# An antibody Fv against Sporolactobacillus acetolactate synthase

This site on Sporolactobacillus acetolactate synthase mixes aliphatic side chains with charged ones, across helices, a loop and neighbouring strands. A binder has to cover the greasy surface without stranding those charges away from water or a partner. All structures and outcomes here were computed, with a model's rating of the interface standing in for experiment.

Target sequence: MLRTIVATVSSGSNVLIRMTALMAKSAIRIESLHMQRSNTQENISRISMLVDVENERQTARYVNQLDRLVDVISVADMT

Starting Fv: VH: EVQLVESGGGLVQPGGSLRLSCEASEIDIDEDNMNWVRQAPGKGLEWVSIIDLLGLPKYADSVKGRFTISRDNSKNTMYLQMNSLRAEDTAVYYCARREENTKGLFWGQGTLVTVSS VL: QSVLTQPPSVSAAPGQKVTISCSGSSSNIGSYSVSWYQQLPGTAPKLLIYDNNKRPSGIPDRFSGSKSGTSATLGITGLQTGDEADYYCGTYDSSIQGPVFGGGTKLTVL

Modelled complex:
């Protein structure tokens, strides 16, 4: 099933690597990813991911893990 | 019950070193973010350092290059190695855990560090 | 100097209401959830309000929180002498890339 995850992140070179490392732990596959730098807040970016999951529990687990990363400021399932 | 117990505080001379420990019980220290927060006598709370669940540390500018946060998951213990200590580092040091349900901090009782000649 | 600005002290009589402000910027309160902590004399801080306006289990509803723009407010009604404490707001700051706290507010119940 397809779910949309939206995150606000600190712009660091490694945030995408760390997000994908957690994705591997959750058995989640990315269908698409869009990252856009904030026009008004320096060093802030918005990431939108379309993910393919077996169930909503997988999405919830991944969202909870992302929320624990120091470079992920906020994250939610926006489906 | 969940507990965080800090230890390793004491009296040290300027330029000295000290290692603080925070032992957790009833939770695994690597399943959420762990913080050090300090409070100088009669003063407010000052965030010192964080280590996230993947082990990435961050530090307040006032301690960068002098303090190192780490953890040993087999001992369920977080550490703060403090080098090149200064008088302004005198404080009660709290271990604080991010709580999953609230995303707020759960605090230990603290350990006192005094940096004085 | 704290990143977030709180009044140094507030006071009121038992049974009355007080508010404690927390002033920040777009890099902190304007973008991130605010928490409040209560520190009773001689004790560690305790979570009082999270996610701007939510109470943990065991916190009475006379404690409330709100956020508007770059400011947050803690409200306390029905004041009791046991409410005498220091109160801190806390949030994330994107410029510092880490947690920040207010300077704290001492509540006196007269």

Residues are numbered sequentially along each chain, without an antibody numbering scheme. Each mutant was built from and compared with the reference, meaning the best design up to that point. Replacements came in pairs, so individual effects can only be inferred.

## The helical face and its flanks

The first mutant had tryptophan in place of heavy-chain Leu54, which lay against target Arg18, Leu22 and Leu69, and alanine in place of light-chain Gln97, which grazed target Ser10. Predicted binding was weaker. The model could not place the antibody reliably, so the new contacts are unknown. An indole ring may be too bulky for the patch that leucine covered.

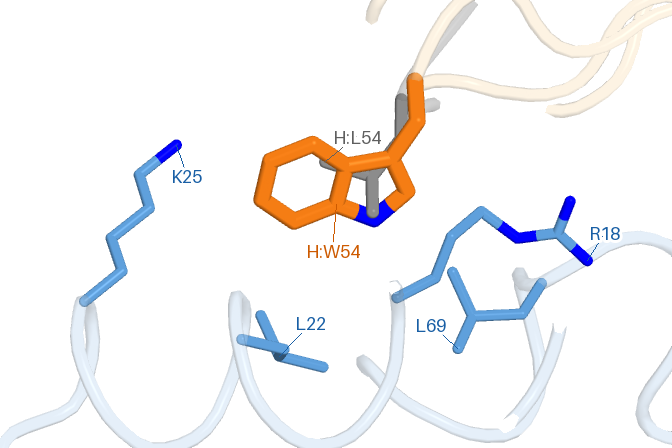
Tryptophan at heavy-chain 54 with target Arg18, Leu22, Lys25 and Leu69; close-ups show the old side chain gray, the new one orange and the target blue. Here and below, any dashes link polar atoms that lie close in one sampled model; some don't hold up in repeat predictions, and the text doesn't count them.

Next, tyrosines stood in place of heavy-chain Asp32 and Lys103, which formed salt bridges with target Arg68 and Asp67, respectively. The pair was predicted to impair binding. No dependable complex emerged. Tyrosine can hydrogen-bond but carries no charge, and giving up both ion pairs for bulky rings was plausibly the cost.

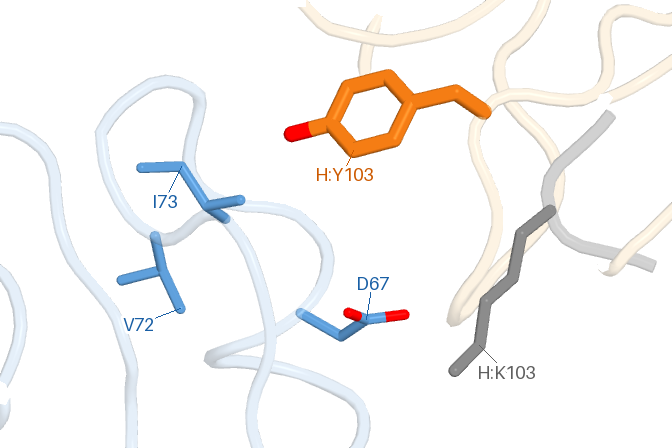
Tyrosine at heavy-chain 103, laid onto the earlier pose, with target Asp67, Val72 and Ile73.

Heavy-chain Asp52 paired with target Arg18, touched Leu69 and Val70, and hydrogen-bonded to the Val70 backbone, though it sat near the like-charged Asp71. Leucine went in its place, with phenylalanine in place of light-chain Tyr32, which rested on target Ile73. This mutant was less likely to bind, by the model, and its position was uncertain. Phenylalanine preserves the ring, whereas leucine can supply neither of aspartate's polar bonds, making it the likelier cause.

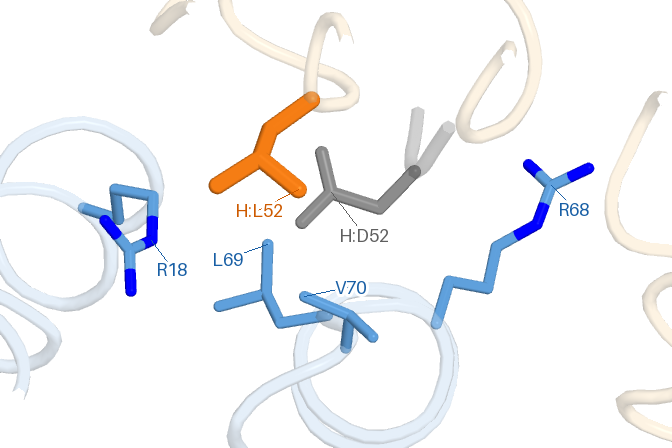
Leucine at heavy-chain 52 with target Arg18, Arg68, Leu69 and Val70.

Another mutant combined isoleucine in place of heavy-chain Leu54, on the target's Arg18–Leu22–Leu69 patch, with glutamine in place of light-chain Tyr92, another neighbour of target Ile73. It was inferior by the score and had no settled binding mode. Isoleucine branches closer to the backbone and may fit differently, while glutamine offers Ile73 no aromatic face.

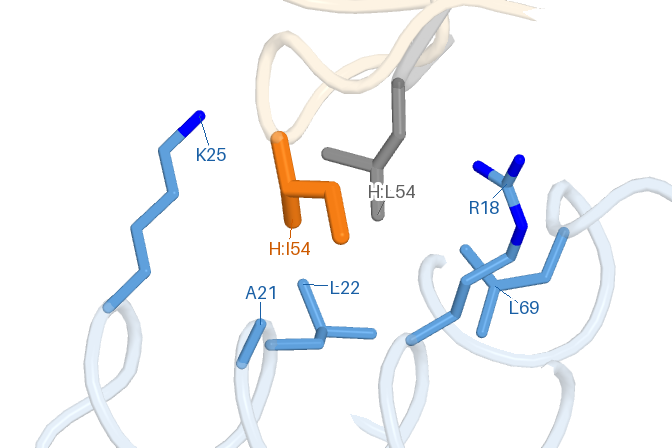
Isoleucine at heavy-chain 54 with target Arg18, Ala21, Leu22, Lys25 and Leu69.

Threonine was then tried in place of heavy-chain Ile50, which touched target Val70, and phenylalanine in place of light-chain Ser26, which only brushed target Gln41. Predicted binding weakened, and the model was unsure of the arrangement. A shorter, more polar side chain would probably cover Val70 less well, though the added ring could also have interfered.

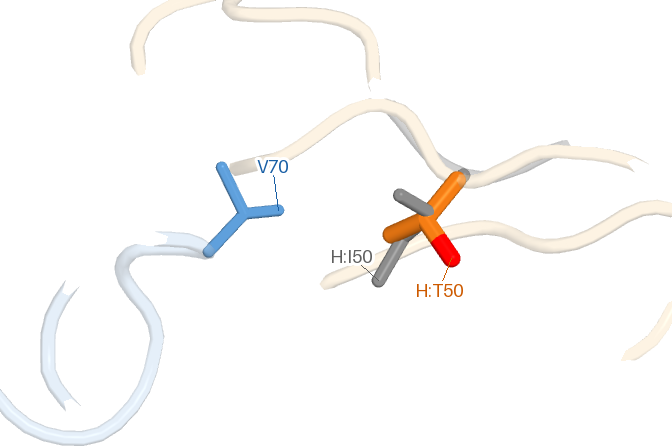
Threonine at heavy-chain 50 with target Val70.

## CDR-L3 and the heavy-chain contact loops

Heavy-chain Asn33 leaned on target Arg68 and hydrogen-bonded to its backbone, while light-chain Ser94 touched target Ile44. With serine in place of Asn33 and leucine in place of Ser94, predicted binding was essentially unchanged, so the reference was kept. Ser33 hardly reached Arg68, Leu94 met target Ile73, and heavy-chain Leu53 picked up target Leu22 and Gln65. Either the hydrogen bond was dispensable or the new packing offset its loss.

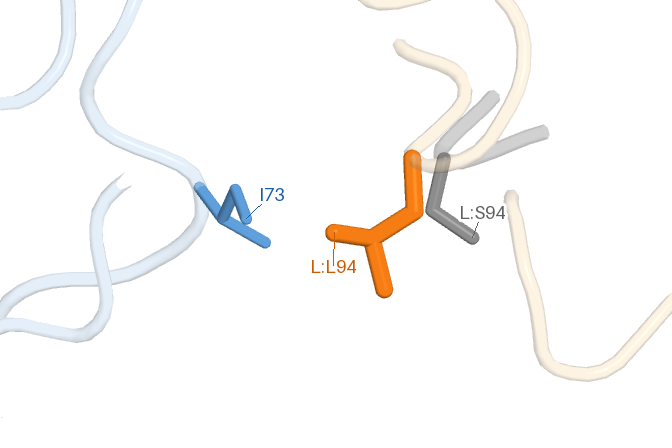
Leucine at light-chain 94 with target Ile73, the old binder laid onto the new pose.

Aspartates went in place of heavy-chain Leu54, on the target's helical patch, and light-chain Ser94, beside target Ile44. The model rated this mutant less likely to bind and gave no trustworthy structure. Although Arg18 offered a possible partner for one carboxylate, both faced aliphatic target residues, where shedding water would be costly.

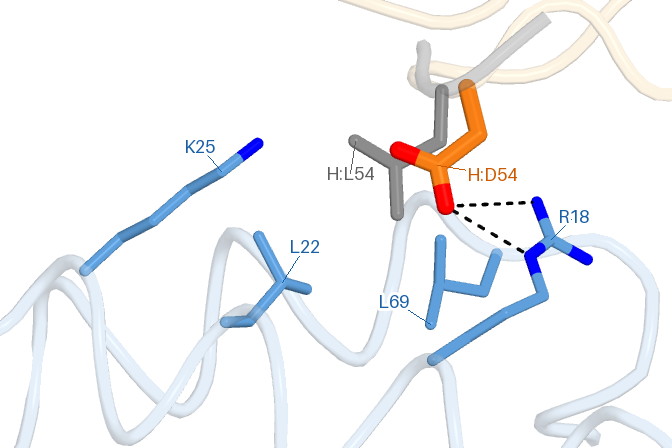
Aspartate at heavy-chain 54 with target Arg18, Leu22, Lys25 and Leu69.

Within CDR-H2, methionine in place of heavy-chain Leu53 accompanied valine in place of heavy-chain Leu56. The former leucine had touched target Arg68 and Leu69, the latter Arg18 and Val70. These replacements were predicted to impair binding, and the docking was unresolved. Both remained hydrophobic, suggesting that shape mattered too: methionine is more flexible and valine has less reach.

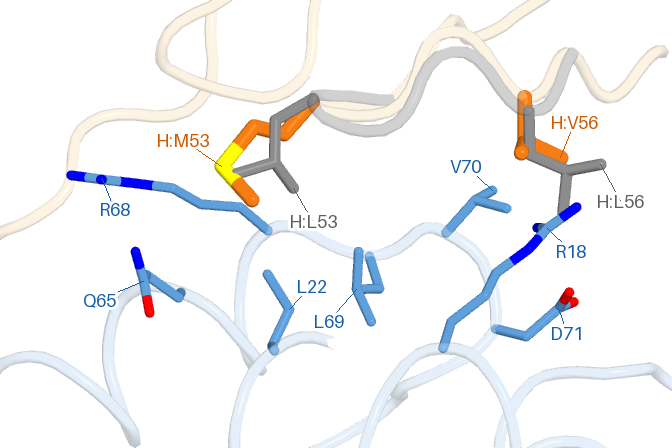
Methionine at heavy-chain 53 and valine at 56 with target Arg18, Leu22, Gln65, Arg68, Leu69, Val70 and Asp71.

## The target's Asp67–Ile73 stretch

Leucine in place of heavy-chain Asn33, the partner of the target's Arg68 backbone, was paired with isoleucine in place of light-chain Ser31, which hydrogen-bonded to target Gln41. Predicted binding was stronger, and this mutant became the reference. Leu33 lay along Arg68 and Ile31 reached target Ile73. Heavy-chain Leu53 gained contact with target Leu22 and a backbone-to-backbone hydrogen bond with Arg68. Heavy-chain Arg98 bonded to the target's Asp67 backbone and no longer crowded Arg68's positive charge, while heavy-chain Asp32 lost its packing there. Added nonpolar contact and new backbone bonds apparently outweighed the two hydrogen bonds surrendered.

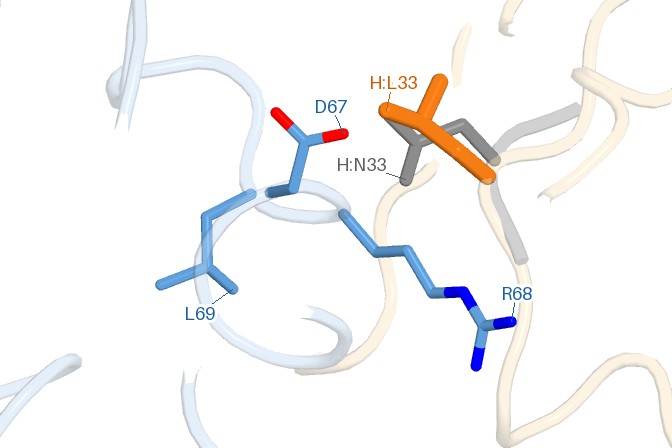
Leucine at heavy-chain 33 with target Asp67, Arg68 and Leu69.

The following mutant carried arginine in place of heavy-chain Lys103, which was paired with target Asp67, and threonine in place of light-chain Tyr32, on target Ile73. It was superior by the score, and both replacements were retained. Arg103 kept the salt bridge and added a hydrogen bond to the Ile73 backbone, as its broad guanidinium group allows. That may have compensated for Thr32 scarcely touching Ile73 and for heavy-chain Glu100 losing its salt bridge to target Arg68.

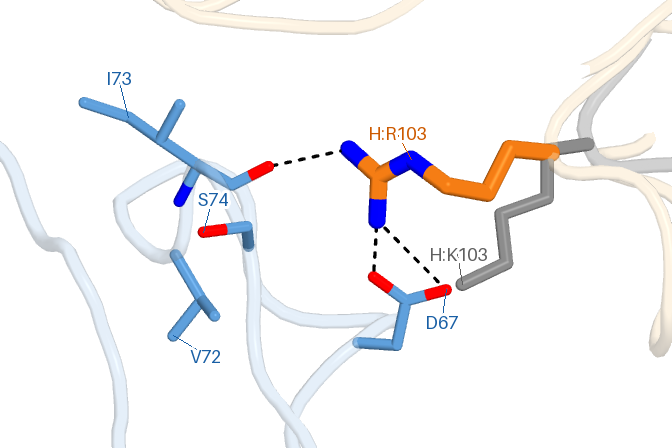
Arginine at heavy-chain 103 with target Asp67, Val72, Ile73 and Ser74.

Valines were placed at two sites: in place of heavy-chain Leu56, against target Arg18 and Val70, and of light-chain Thr32, at the fringe of target Ile73. Predicted binding was weaker. Val56 kept both neighbours, Val32 pressed on Ile73, and heavy-chain Lys58 paired with target Asp71. Heavy-chain Asp52 escaped Asp71's like charge but lost its bridge to Arg18, and light-chain Ile31 left Ile73. Both mutants containing Val56 fell short, hinting that leucine's length helps organise this region.

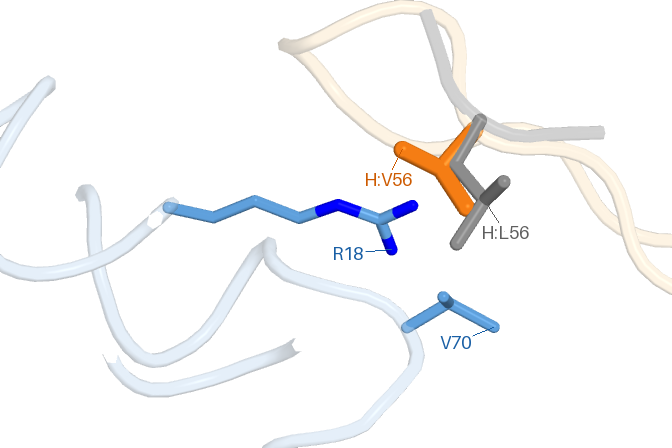
Valine at heavy-chain 56 with target Arg18 and Val70.

Glutamate was put in place of heavy-chain Asp32, then salt-bridged to target Arg68, and alanine in place of heavy-chain Gly104, which had no consistent target contact. The pair was predicted to improve binding and entered the reference. Glu32 only skimmed Arg68, and Ala104 stayed off the target. Instead, heavy-chain Glu100 regained its bridge to Arg68, heavy-chain Glu31 regained a backbone hydrogen bond to it, and heavy-chain Arg97 was no longer near its charge. The benefit seems indirect, perhaps because alanine restrained CDR-H3.

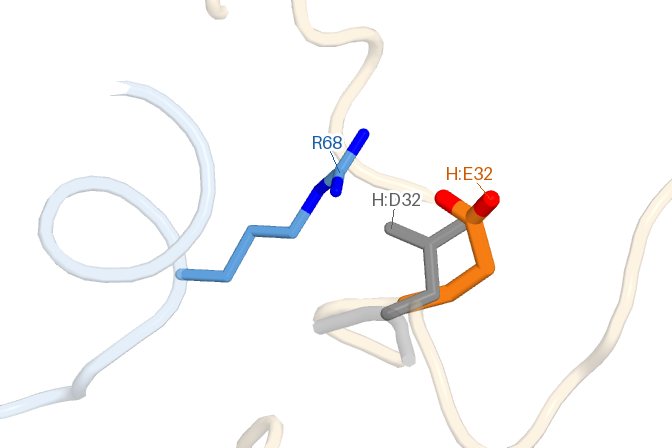
Glutamate at heavy-chain 32 with target Arg68.

## CDR-H2 and CDR-H3 against the helices

Lysine in place of heavy-chain Leu54, on the target's Arg18–Leu22–Leu69 patch, came with threonine in place of heavy-chain Glu100, the partner of target Arg68. By the model, this mutant was less likely to bind. Lys54 still touched Leu22 and Leu69, but lost Arg18 and brought its charge near target Lys25. Thr100 met target Asn64 and offered Arg68 only a hydrogen bond. Repulsion and the missing ion pair probably both contributed.

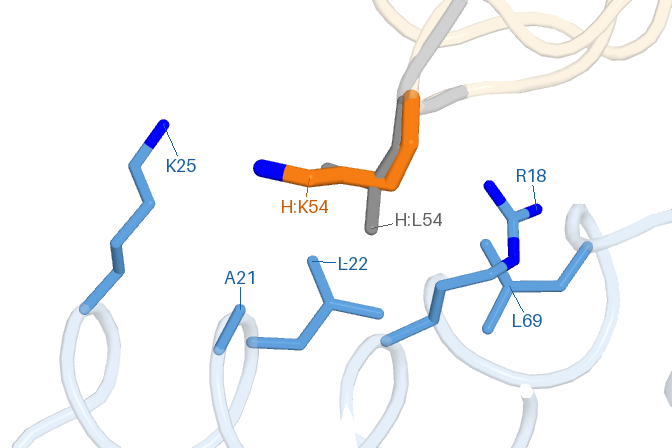
Lysine at heavy-chain 54 with target Arg18, Ala21, Leu22, Lys25 and Leu69.

Heavy-chain Leu53 now touched target Leu22, Gln65 and Arg68, and heavy-chain Arg103 linked target Asp67 with the Ile73 backbone. A mutant with isoleucine in place of Leu53 and serine in place of Arg103 was inferior by the score. Ile53 preserved its predecessor's contacts, and light-chain Ser26 gained a backbone hydrogen bond to target Gln41. Ser103, short and neutral, had no lasting contact, which points to the lost arginine.

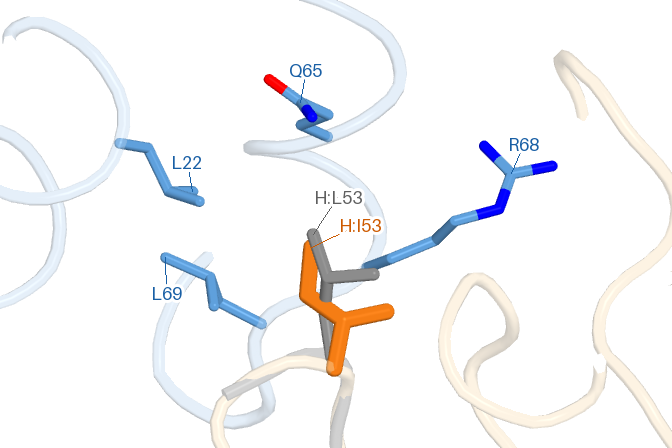
Isoleucine at heavy-chain 53 with target Leu22, Gln65, Arg68 and Leu69.

Asparagine was tried in place of heavy-chain Leu54, on the same helical patch, with tryptophan in place of heavy-chain Arg98, which held target Asp67 by both side chain and backbone. Predicted binding was far weaker, and no credible complex was found. An amide is a poor match for two target leucines, and tryptophan cannot balance Asp67's charge, so two anchors may have gone together.

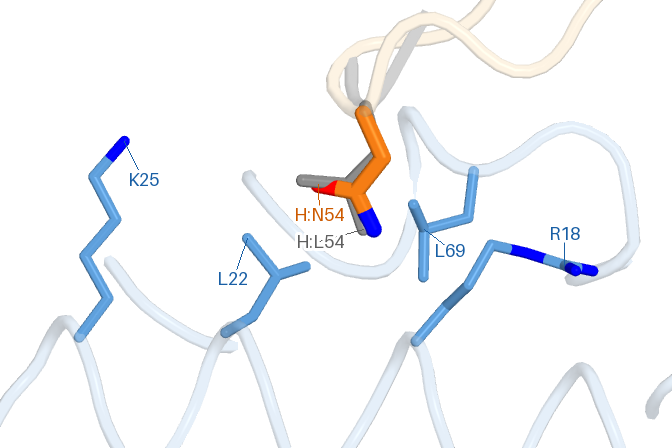
Asparagine at heavy-chain 54 with target Arg18, Leu22, Lys25 and Leu69.

## The interface as a whole

The best design carried heavy-chain Glu32, Leu33, Arg103 and Ala104, with light-chain Ile31 and Thr32. It was far superior to the start by the score, and its interface was modelled with confidence.

Final Fv: VH: EVQLVESGGGLVQPGGSLRLSCEASEIDIDEELMNWVRQAPGKGLEWVSIIDLLGLPKYADSVKGRFTISRDNSKNTMYLQMNSLRAEDTAVYYCARREENTRALFWGQGTLVTVSS VL: QSVLTQPPSVSAAPGQKVTISCSGSSSNIGITSVSWYQQLPGTAPKLLIYDNNKRPSGIPDRFSGSKSGTSATLGITGLQTGDEADYYCGTYDSSIQGPVFGGGTKLTVL

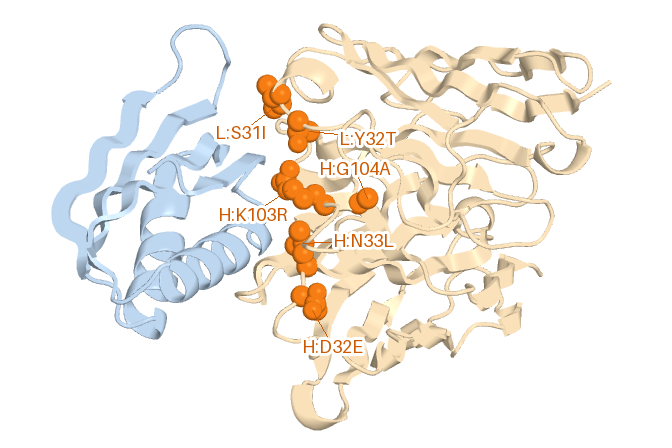
The final complex, with the target pale blue, the binder pale orange and side chains that differ from the start as orange spheres.

The predictions favored matching the target's charges while covering the nonpolar surface between them. Target Asp67 was served by arginines at heavy-chain 98 and 103, Arg68 by heavy-chain Glu100 and Leu33, and Arg18 by heavy-chain Asp52. Each of these charged binder residues except Glu100 also bonded to the target backbone.

Around target Leu22, Leu69 and Val70, the model favored aliphatic side chains: leucines at heavy-chain 53, 54 and 56, and isoleucine at 50. Light-chain Ile31 and Tyr92 covered target Ile73, while light-chain 32 tolerated a small residue.

The changes to avoid, by these paired predictions, were neutralising the charged anchors, shortening heavy-chain Leu56, and altering heavy-chain Leu54, where mutants with bulkier, differently branched, polar or charged side chains all fared worse.